# Side chain by side chain: a minibinder for UvrC

The target was the GIY-YIG domain of UvrABC system protein C from Coxiella burnetii.

Target sequence: TGSGVYQIQDAQGKVIYVGKARNLQKRVSSYFRRQLDSKTQAMMAQVQSIQTTITRNENEALLLEASFIKQFRPRYNV

Starting minibinder: MTEEEKLRARLEELLKENNPKRVVLALAGLGFIVNLQNARAAGVSEELIDRLAREYAEGVERYVRDPTEENLEKLKAIGKEGRRQMREAAAQ

The predicted pose of the binder on its target:
């Protein structure tokens, strides 16, 4: 199974969301199936690019995700 | 079907292929669709929205057919230019 982290970037290259790759397909699928709440719609309007980083396992993905959130303080992470 | 509706349906189809690159493509494409919807709400013409949706969809297909870094960068450029045109039209 693929473990890793994704970073969503806006038009200026700023990281606006960080998440684990294992959650990505389900999250994106839900965006196609339902109305987006206002916060998610605002985030989607800013999406320019997505970068992924593959990790060896889920523990590394968890640690990397936490590190990126601390480093970038992405607007759309809790 | 409008070009926006065709694009959305195509991205949803790609998402089901359970391929990480296709999931990323679907996410980016949905962002562009949200931009088109916002432009429509701001009064941008359906003619422009359809053209931009078609151009983006063509970039998606080019990348799907030949997934090189060059074709990914071309798709990103199409998106950036489309967003610029939406902003300019909305400001009139």
């Amino acid at each position: 199974t693929g473990s890793g982290v994704y970073q969503i970037q806006d038009a200026q290259g700023k990281v606006i969301y960080v998440g684990k790759a294992r959650n990505l397909q389900k999250r994106v699928s839900s965006y196609f199936r339902r109305q987006l709440d206002s916060k998610t719609q605002a985030m989607m309007a800013q999406v320019q690019s997505i970068q992924t980083t593959i990790t060896r396992n889920e523990n590394e993905a968890l640690l990397l995700e936490a590190s990126f959130i601390k480093q970038f303080r992405p607007r759309y992470n809790v | 079907m409008t070009e926006e509706e065709k694009l959305r349906a195509r991205l949803e189809e790609l998402l089901k292929e359970n391929n990480p690159k296709r999931v990323v493509l679907a996410l980016a494409g949905l962002g562009f669709i949200v931009n088109l919807q916002n432009a429509r709400a701001a009064g941008v013409s359906e003619e422009l929205i359809d053209r931009l949706a078609r151009e983006y969809a063509e970039g998606v297909e080019r990348y799907v057919r030949d997934p090189t870094e060059e074709n990914l960068e071309k798709l990103k450029a199409i998106g950036k230019e489309g967003r610029r045109q939406m902003r300019e039209a909305a400001a009139q």

Nothing here was measured in a lab: all structures and binding effects are computational predictions.

## Helix 2 and its neighbours

The first variant put aspartate in place of binder Arg22, which had no stable target contact, and isoleucine in place of Val24, which rested against target Ile50. The pair was predicted to be neutral, so the starting design remained the parent, the best design so far. Asp22 made no lasting contact either, and Ile24 met the same Ile50, apparently gaining nothing from its extra carbon.

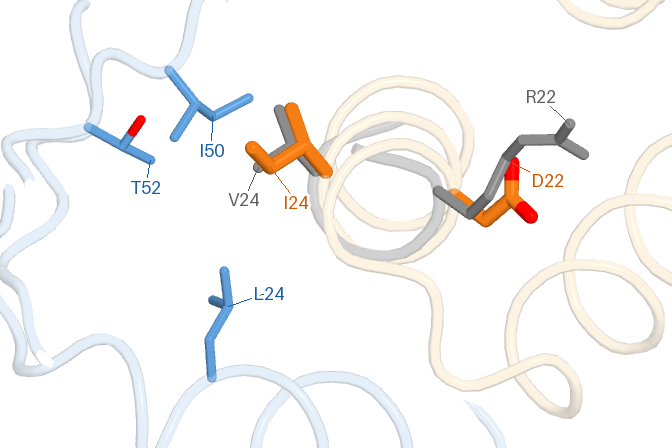
Isoleucine in place of Val24 and aspartate in place of Arg22, with target Leu24, Ile50 and Thr52 (old side chains gray, new ones orange, target residues blue). Dashes in these pictures mark polar contacts in a single prediction; the description keeps to bonds found in a majority of the models.

Next came serine in place of Asn18, a loop residue that grazed target Gln25, and arginine in place of Val34, which lay against target Met44 and Ala45. This variant ranked far lower. It could not be placed reliably on the target, leaving no contacts to interpret, though a long, charged side chain may have suited that nonpolar patch poorly.

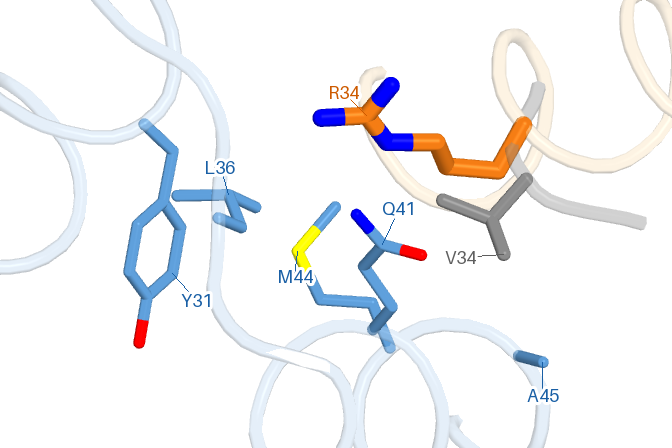
Arginine in place of Val34, with target Tyr31, Leu36, Gln41, Met44 and Ala45.

Leucine in place of Asn18 and tyrosine in place of Val24 changed the residues facing target Gln25 and Ile50. The ranking hardly moved. Leu18 settled against target Leu24 and Gln25, and Tyr24 against Ser49 and Ile50. Binder Val23, however, lost its hold on target Leu24, Gln25 and Val28, so gains and losses may have cancelled.

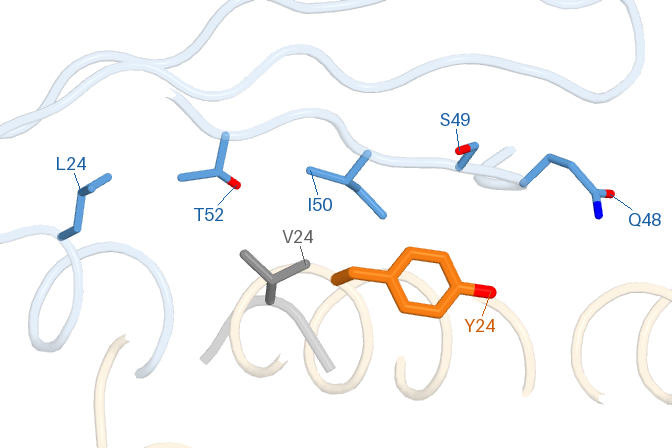
Tyrosine in place of Val24, with target Leu24, Gln48, Ser49, Ile50 and Thr52.

Tyrosine in place of Val24 was then paired with valine in place of Arg8, a helix 1 residue that leaned on target Phe32 and hydrogen-bonded to its backbone. This combination was predicted to be strongly deleterious. Tyr24 met target Leu24, Ile50 and Thr52, while Val8 still touched Phe32 but lost the hydrogen bond. Since the tyrosine had been tolerated before, losing Arg8 was the likelier cause, although neither substitution was tested alone.

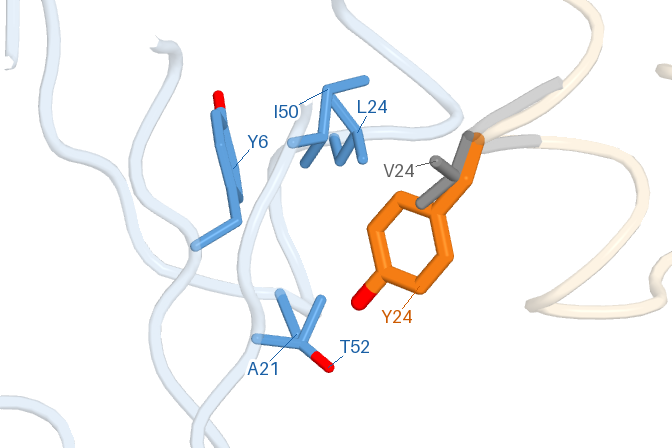
Tyrosine in place of Val24, with target Tyr6, Ala21, Leu24, Ile50 and Thr52.

Another variant combined serine in place of Asn18, beside target Gln25, with tyrosine in place of Val23, which nestled against target Leu24, Gln25 and Val28. It ranked lower. Ser18 stayed marginal, and Tyr23 hydrogen-bonded to Gln25 but gave up Val28. Binder Leu15 also lost its backbone hydrogen bond to Gln25, suggesting that the large ring disturbed the surrounding fit.

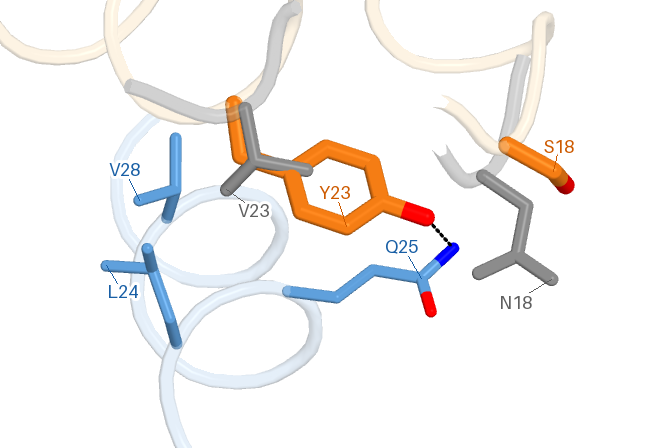
Tyrosine in place of Val23 and serine in place of Asn18, with target Leu24, Gln25 and Val28.

Valine in place of Ala26, which touched target Phe32, came with threonine in place of Val34, on target Met44 and Ala45. The prediction was deleterious. Val26 additionally reached target Val28 and Thr34 kept the old partners, but binder Val23, Leu27 and Leu30 lost contact with target Val28, Tyr31 and Met44, respectively. Crowding at position 26 or a hydroxyl on a nonpolar patch could have been responsible.

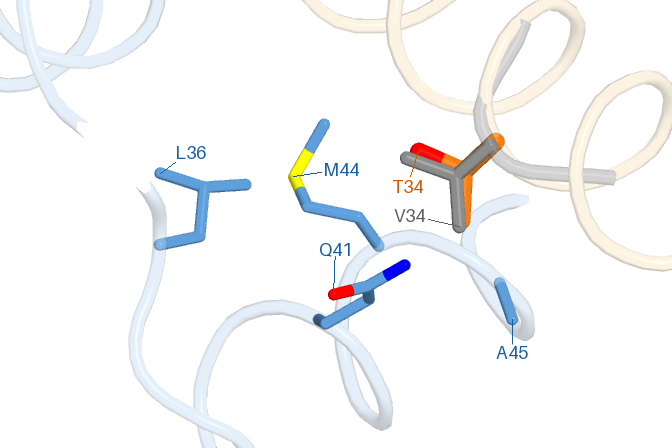
Threonine in place of Val34, with target Leu36, Gln41, Met44 and Ala45.

## Helix 1, opposite target Ser29

On helix 1, alanine went in place of Leu15 and glutamate in place of Lys16. Leu15 had covered target Val28, Ser29 and Phe32, its backbone hydrogen-bonded to Gln25, while Lys16 had no regular partner. The pair was predicted to be beneficial and became the parent.

Ala15 retained Phe32 and made backbone hydrogen bonds to both Gln25 and Ser29. Glu16 hydrogen-bonded to Ser29 and formed a salt bridge with target Arg33. Turning a positive charge negative near that arginine plausibly helped, and the smaller alanine may have eased the helix's approach.

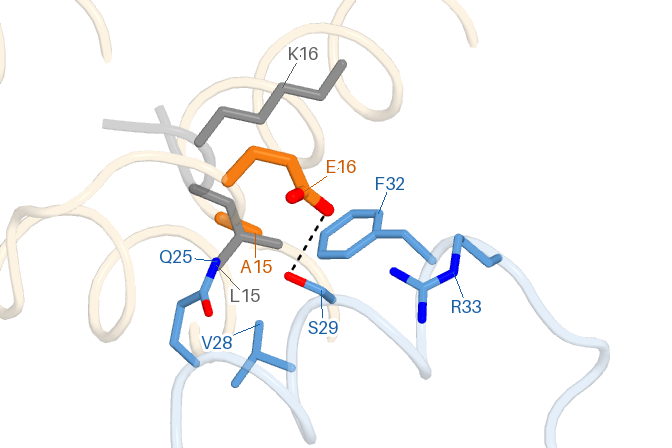
Alanine in place of Leu15 and glutamate in place of Lys16, with target Gln25, Val28, Ser29, Phe32 and Arg33.

The following variant had proline in place of that Ala15 and tyrosine in place of Arg8, both of which had touched target Phe32. It ranked far below the new parent. Tyr8 preserved the packing and hydrogen bond to Phe32, but Pro15 only skimmed target Gln25, Val28 and Ser29, without the backbone hydrogen bonds. Proline lacks the amide hydrogen that helices rely on, so local distortion was a likely cause.

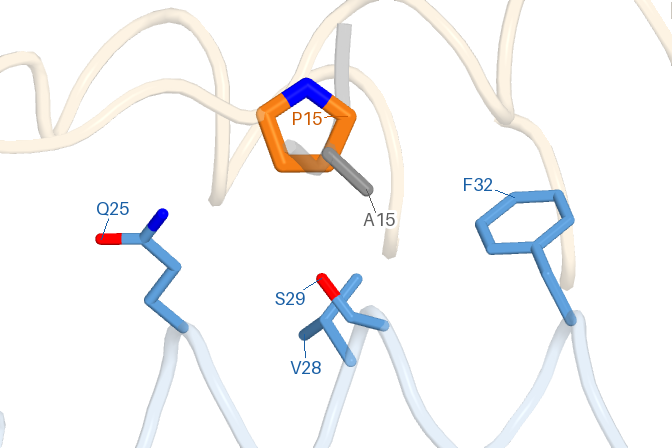
Proline in place of Ala15, with target Gln25, Val28, Ser29 and Phe32.

## The surface around target Phe32 and Met44

Binder Leu30 sat against target Tyr31, Phe32 and Met44, and Asn35 hydrogen-bonded to the backbone of target Ala45. Isoleucine in place of Leu30 with tyrosine in place of Asn35 was predicted to be deleterious. Ile30 kept the same neighbours, whereas Tyr35 merely brushed Ala45. The missing hydrogen bond offered a simple explanation, though binder Ala26 also lost touch with Phe32.

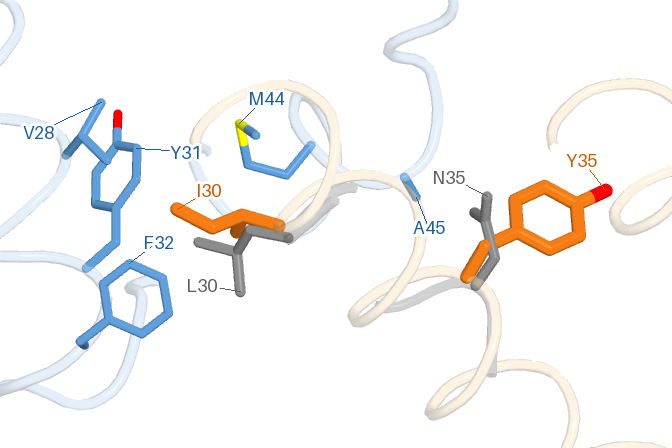
Isoleucine in place of Leu30 and tyrosine in place of Asn35, with target Val28, Tyr31, Phe32, Met44 and Ala45.

Alanine in place of Leu27 shortened a side chain that spanned target Ile8, Val28, Tyr31, Met44 and Ile50, while isoleucine in place of Val34 enlarged one on Met44 and Ala45. The variant ranked lower. Ala27 reached only Val28, and Ile34 added target Gln41. That gain at the edge probably could not repay a gap in the hydrophobic centre.

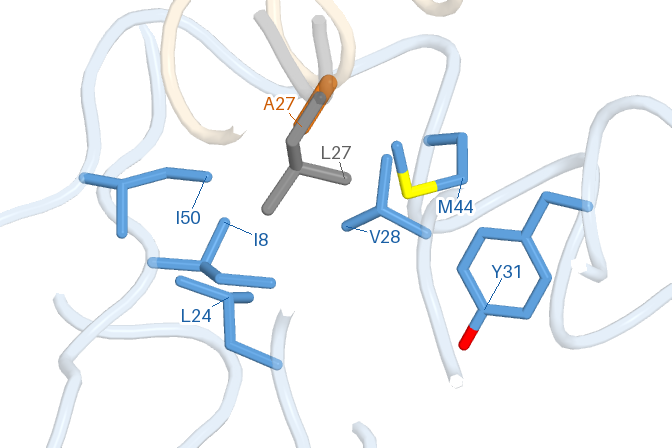
Alanine in place of Leu27, with target Ile8, Leu24, Val28, Tyr31, Met44 and Ile50.

Leucine in place of Arg8 and tyrosine in place of Leu11 altered residues that both pressed against target Phe32. Together they were predicted to be strongly deleterious. No trustworthy bound arrangement emerged, so any reason was conjecture: leucine could not supply arginine's side-chain hydrogen bond, and tyrosine may have crowded Phe32.

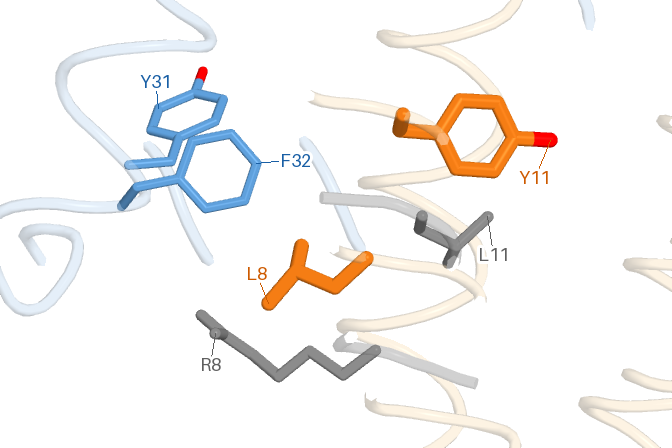
Leucine in place of Arg8 and tyrosine in place of Leu11, with target Tyr31 and Phe32.

Alanine in place of Glu12, another neighbour of target Phe32, arrived with arginine in place of Lys80, a helix 4 residue without a persistent target contact. Ranking slightly higher, this variant became the parent. Ala12 still met Phe32, Arg80 grazed target Gln48, and binder Glu16 lost its hydrogen bond to target Ser29. The contacts did not clearly explain the small gain, though alanine's preference for helices may have contributed.

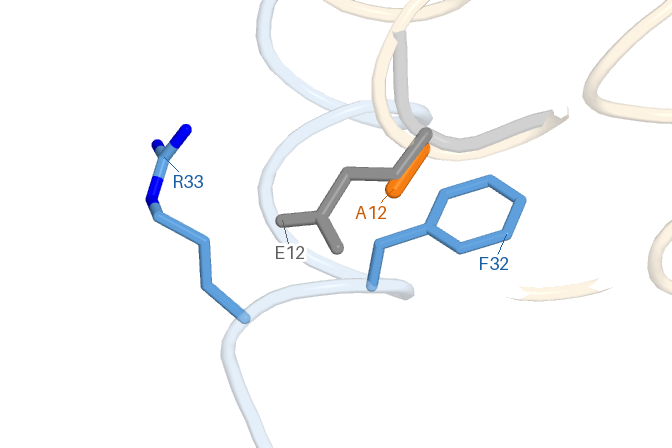
Alanine in place of Glu12, with target Phe32 and Arg33.

## Target Ala45 to Thr52, and the periphery

Serine went in place of Ala28, which lightly touched target Val47 and Ile50, and phenylalanine in place of Asn35, the hydrogen-bond partner of target Ala45. The result ranked lower. Ser28 just reached Ile50, and Phe35 made only glancing contact with Ala45. As with tyrosine earlier, a ring at position 35 apparently sacrificed a hydrogen bond for little packing.

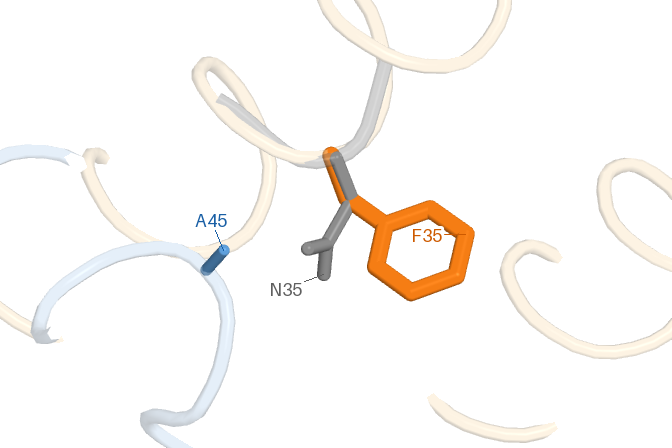
Phenylalanine in place of Asn35, with target Ala45.

Lysine in place of Val24, on target Ile50, was combined with phenylalanine in place of Gly31, which scarcely reached target Met44. The predicted effect was strongly deleterious. Lys24 left Ile50 for target Thr52. Phe31 lodged against target Ile8, Met44, Val47 and Ile50, but binder Leu27 lost Ile8 and Met44, and binder Asn35 lost its hydrogen bond. The ring may have competed for space that Leu27 already used well, and lysine's charge may have added to the cost.

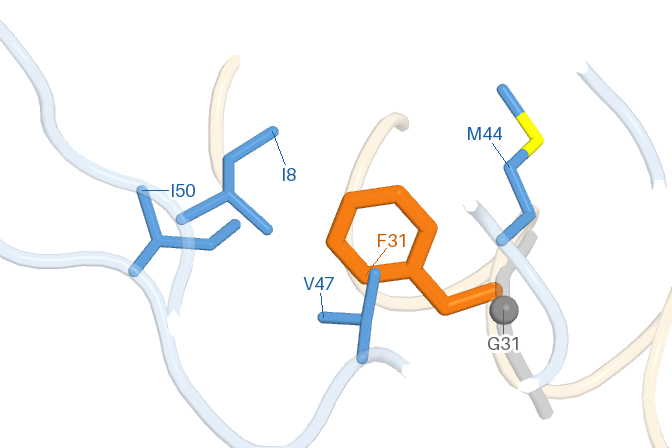
Phenylalanine in place of Gly31, with target Ile8, Met44, Val47 and Ile50.

Glutamine in place of Pro20 and leucine in place of Ala28 changed residues with only faint contacts, the former to target Thr1 and the latter to Val47 and Ile50. This variant ranked higher and became the parent. Gln20 lightly touched target Ala21, Leu24 and Thr52, and Leu28 skimmed target Val47 through Ile50. On binder helix 4, Lys76 now rested on target Ser49 and Arg83 hydrogen-bonded to Gln48, so the benefit may have come indirectly, from better seating along this strand.

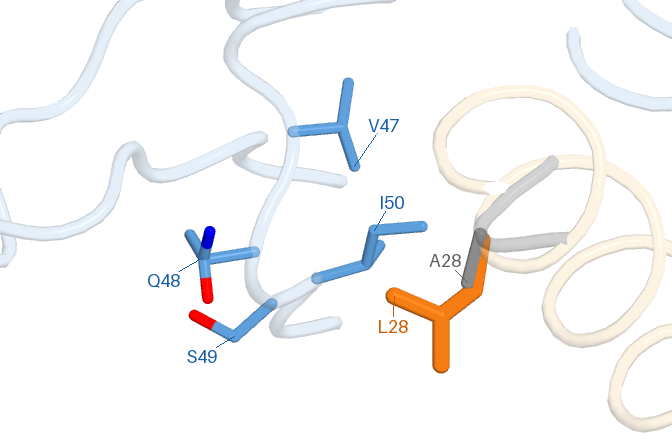
Leucine in place of Ala28, with target Val47, Gln48, Ser49 and Ile50.

Serine in place of Thr2 and glutamine in place of Arg22 involved binder residues with no sustained target contact. They were predicted to be neutral, and the parent was kept. Neither new side chain engaged the target, which probably explained the result, despite added packing of binder Leu28 and Arg83 against target Ser49 and Gln48, respectively.

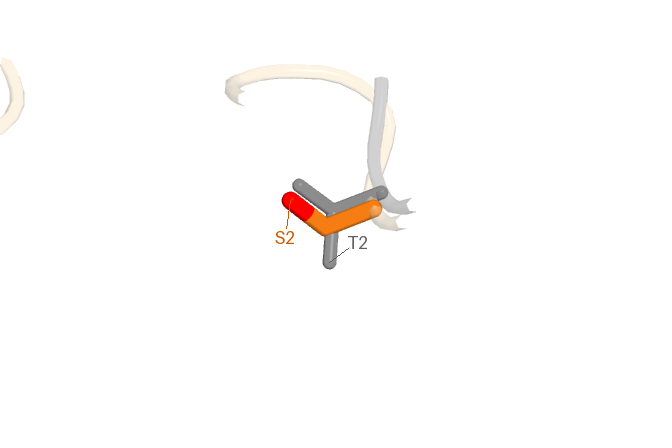
Serine in place of Thr2, with no target residue near enough to be drawn.

## The whole interface

The best design ranked far higher than the start. It carried alanine in place of both Glu12 and Leu15, glutamate in place of Lys16, glutamine in place of Pro20, leucine in place of Ala28 and arginine in place of Lys80.

Final minibinder: MTEEEKLRARLAELAEENNQKRVVLALLGLGFIVNLQNARAAGVSEELIDRLAREYAEGVERYVRDPTEENLEKLKAIGREGRRQMREAAAQ

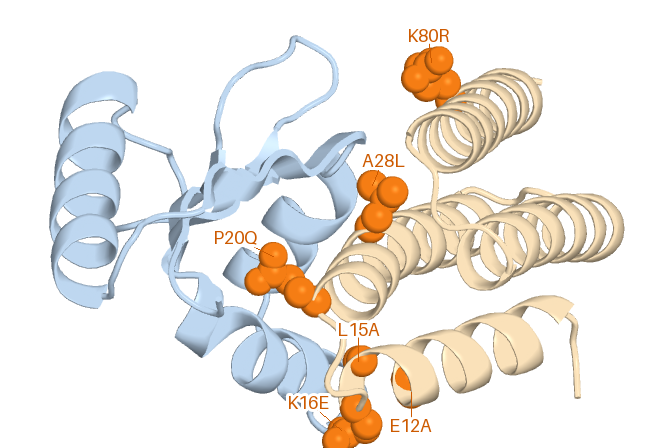
The final complex, with the target pale blue, the binder pale orange and side chains that differ from the start as orange spheres.

Because substitutions came in pairs, preferences at single positions remained inferences. The predictions favored an aliphatic face on binder helix 2, with leucines at 27 and 30 covering target Tyr31 and Met44, flanked by compact valines at 23 and 34. Position 24 was more forgiving, accepting isoleucine and, in one pairing, tyrosine. Around target Phe32, the favored binder residues were Arg8 and Leu11, with small alanines at 12, 15 and 26.

At the rim, the predictions favored an acidic residue at binder position 16 opposite target Arg33, an asparagine at 35 for the backbone of target Ala45, and binder Lys76 and Arg83 against target Ser49 and Gln48, contacts that accompanied Gln20 and Leu28 in the binder.

They disfavored binders that replaced Arg8, shortened Leu27, put proline at 15 or lysine at 24, made position 34 polar or charged, or placed aromatic rings at 11, 23, 31 or 35. New contacts tended to be worth little when they displaced existing ones.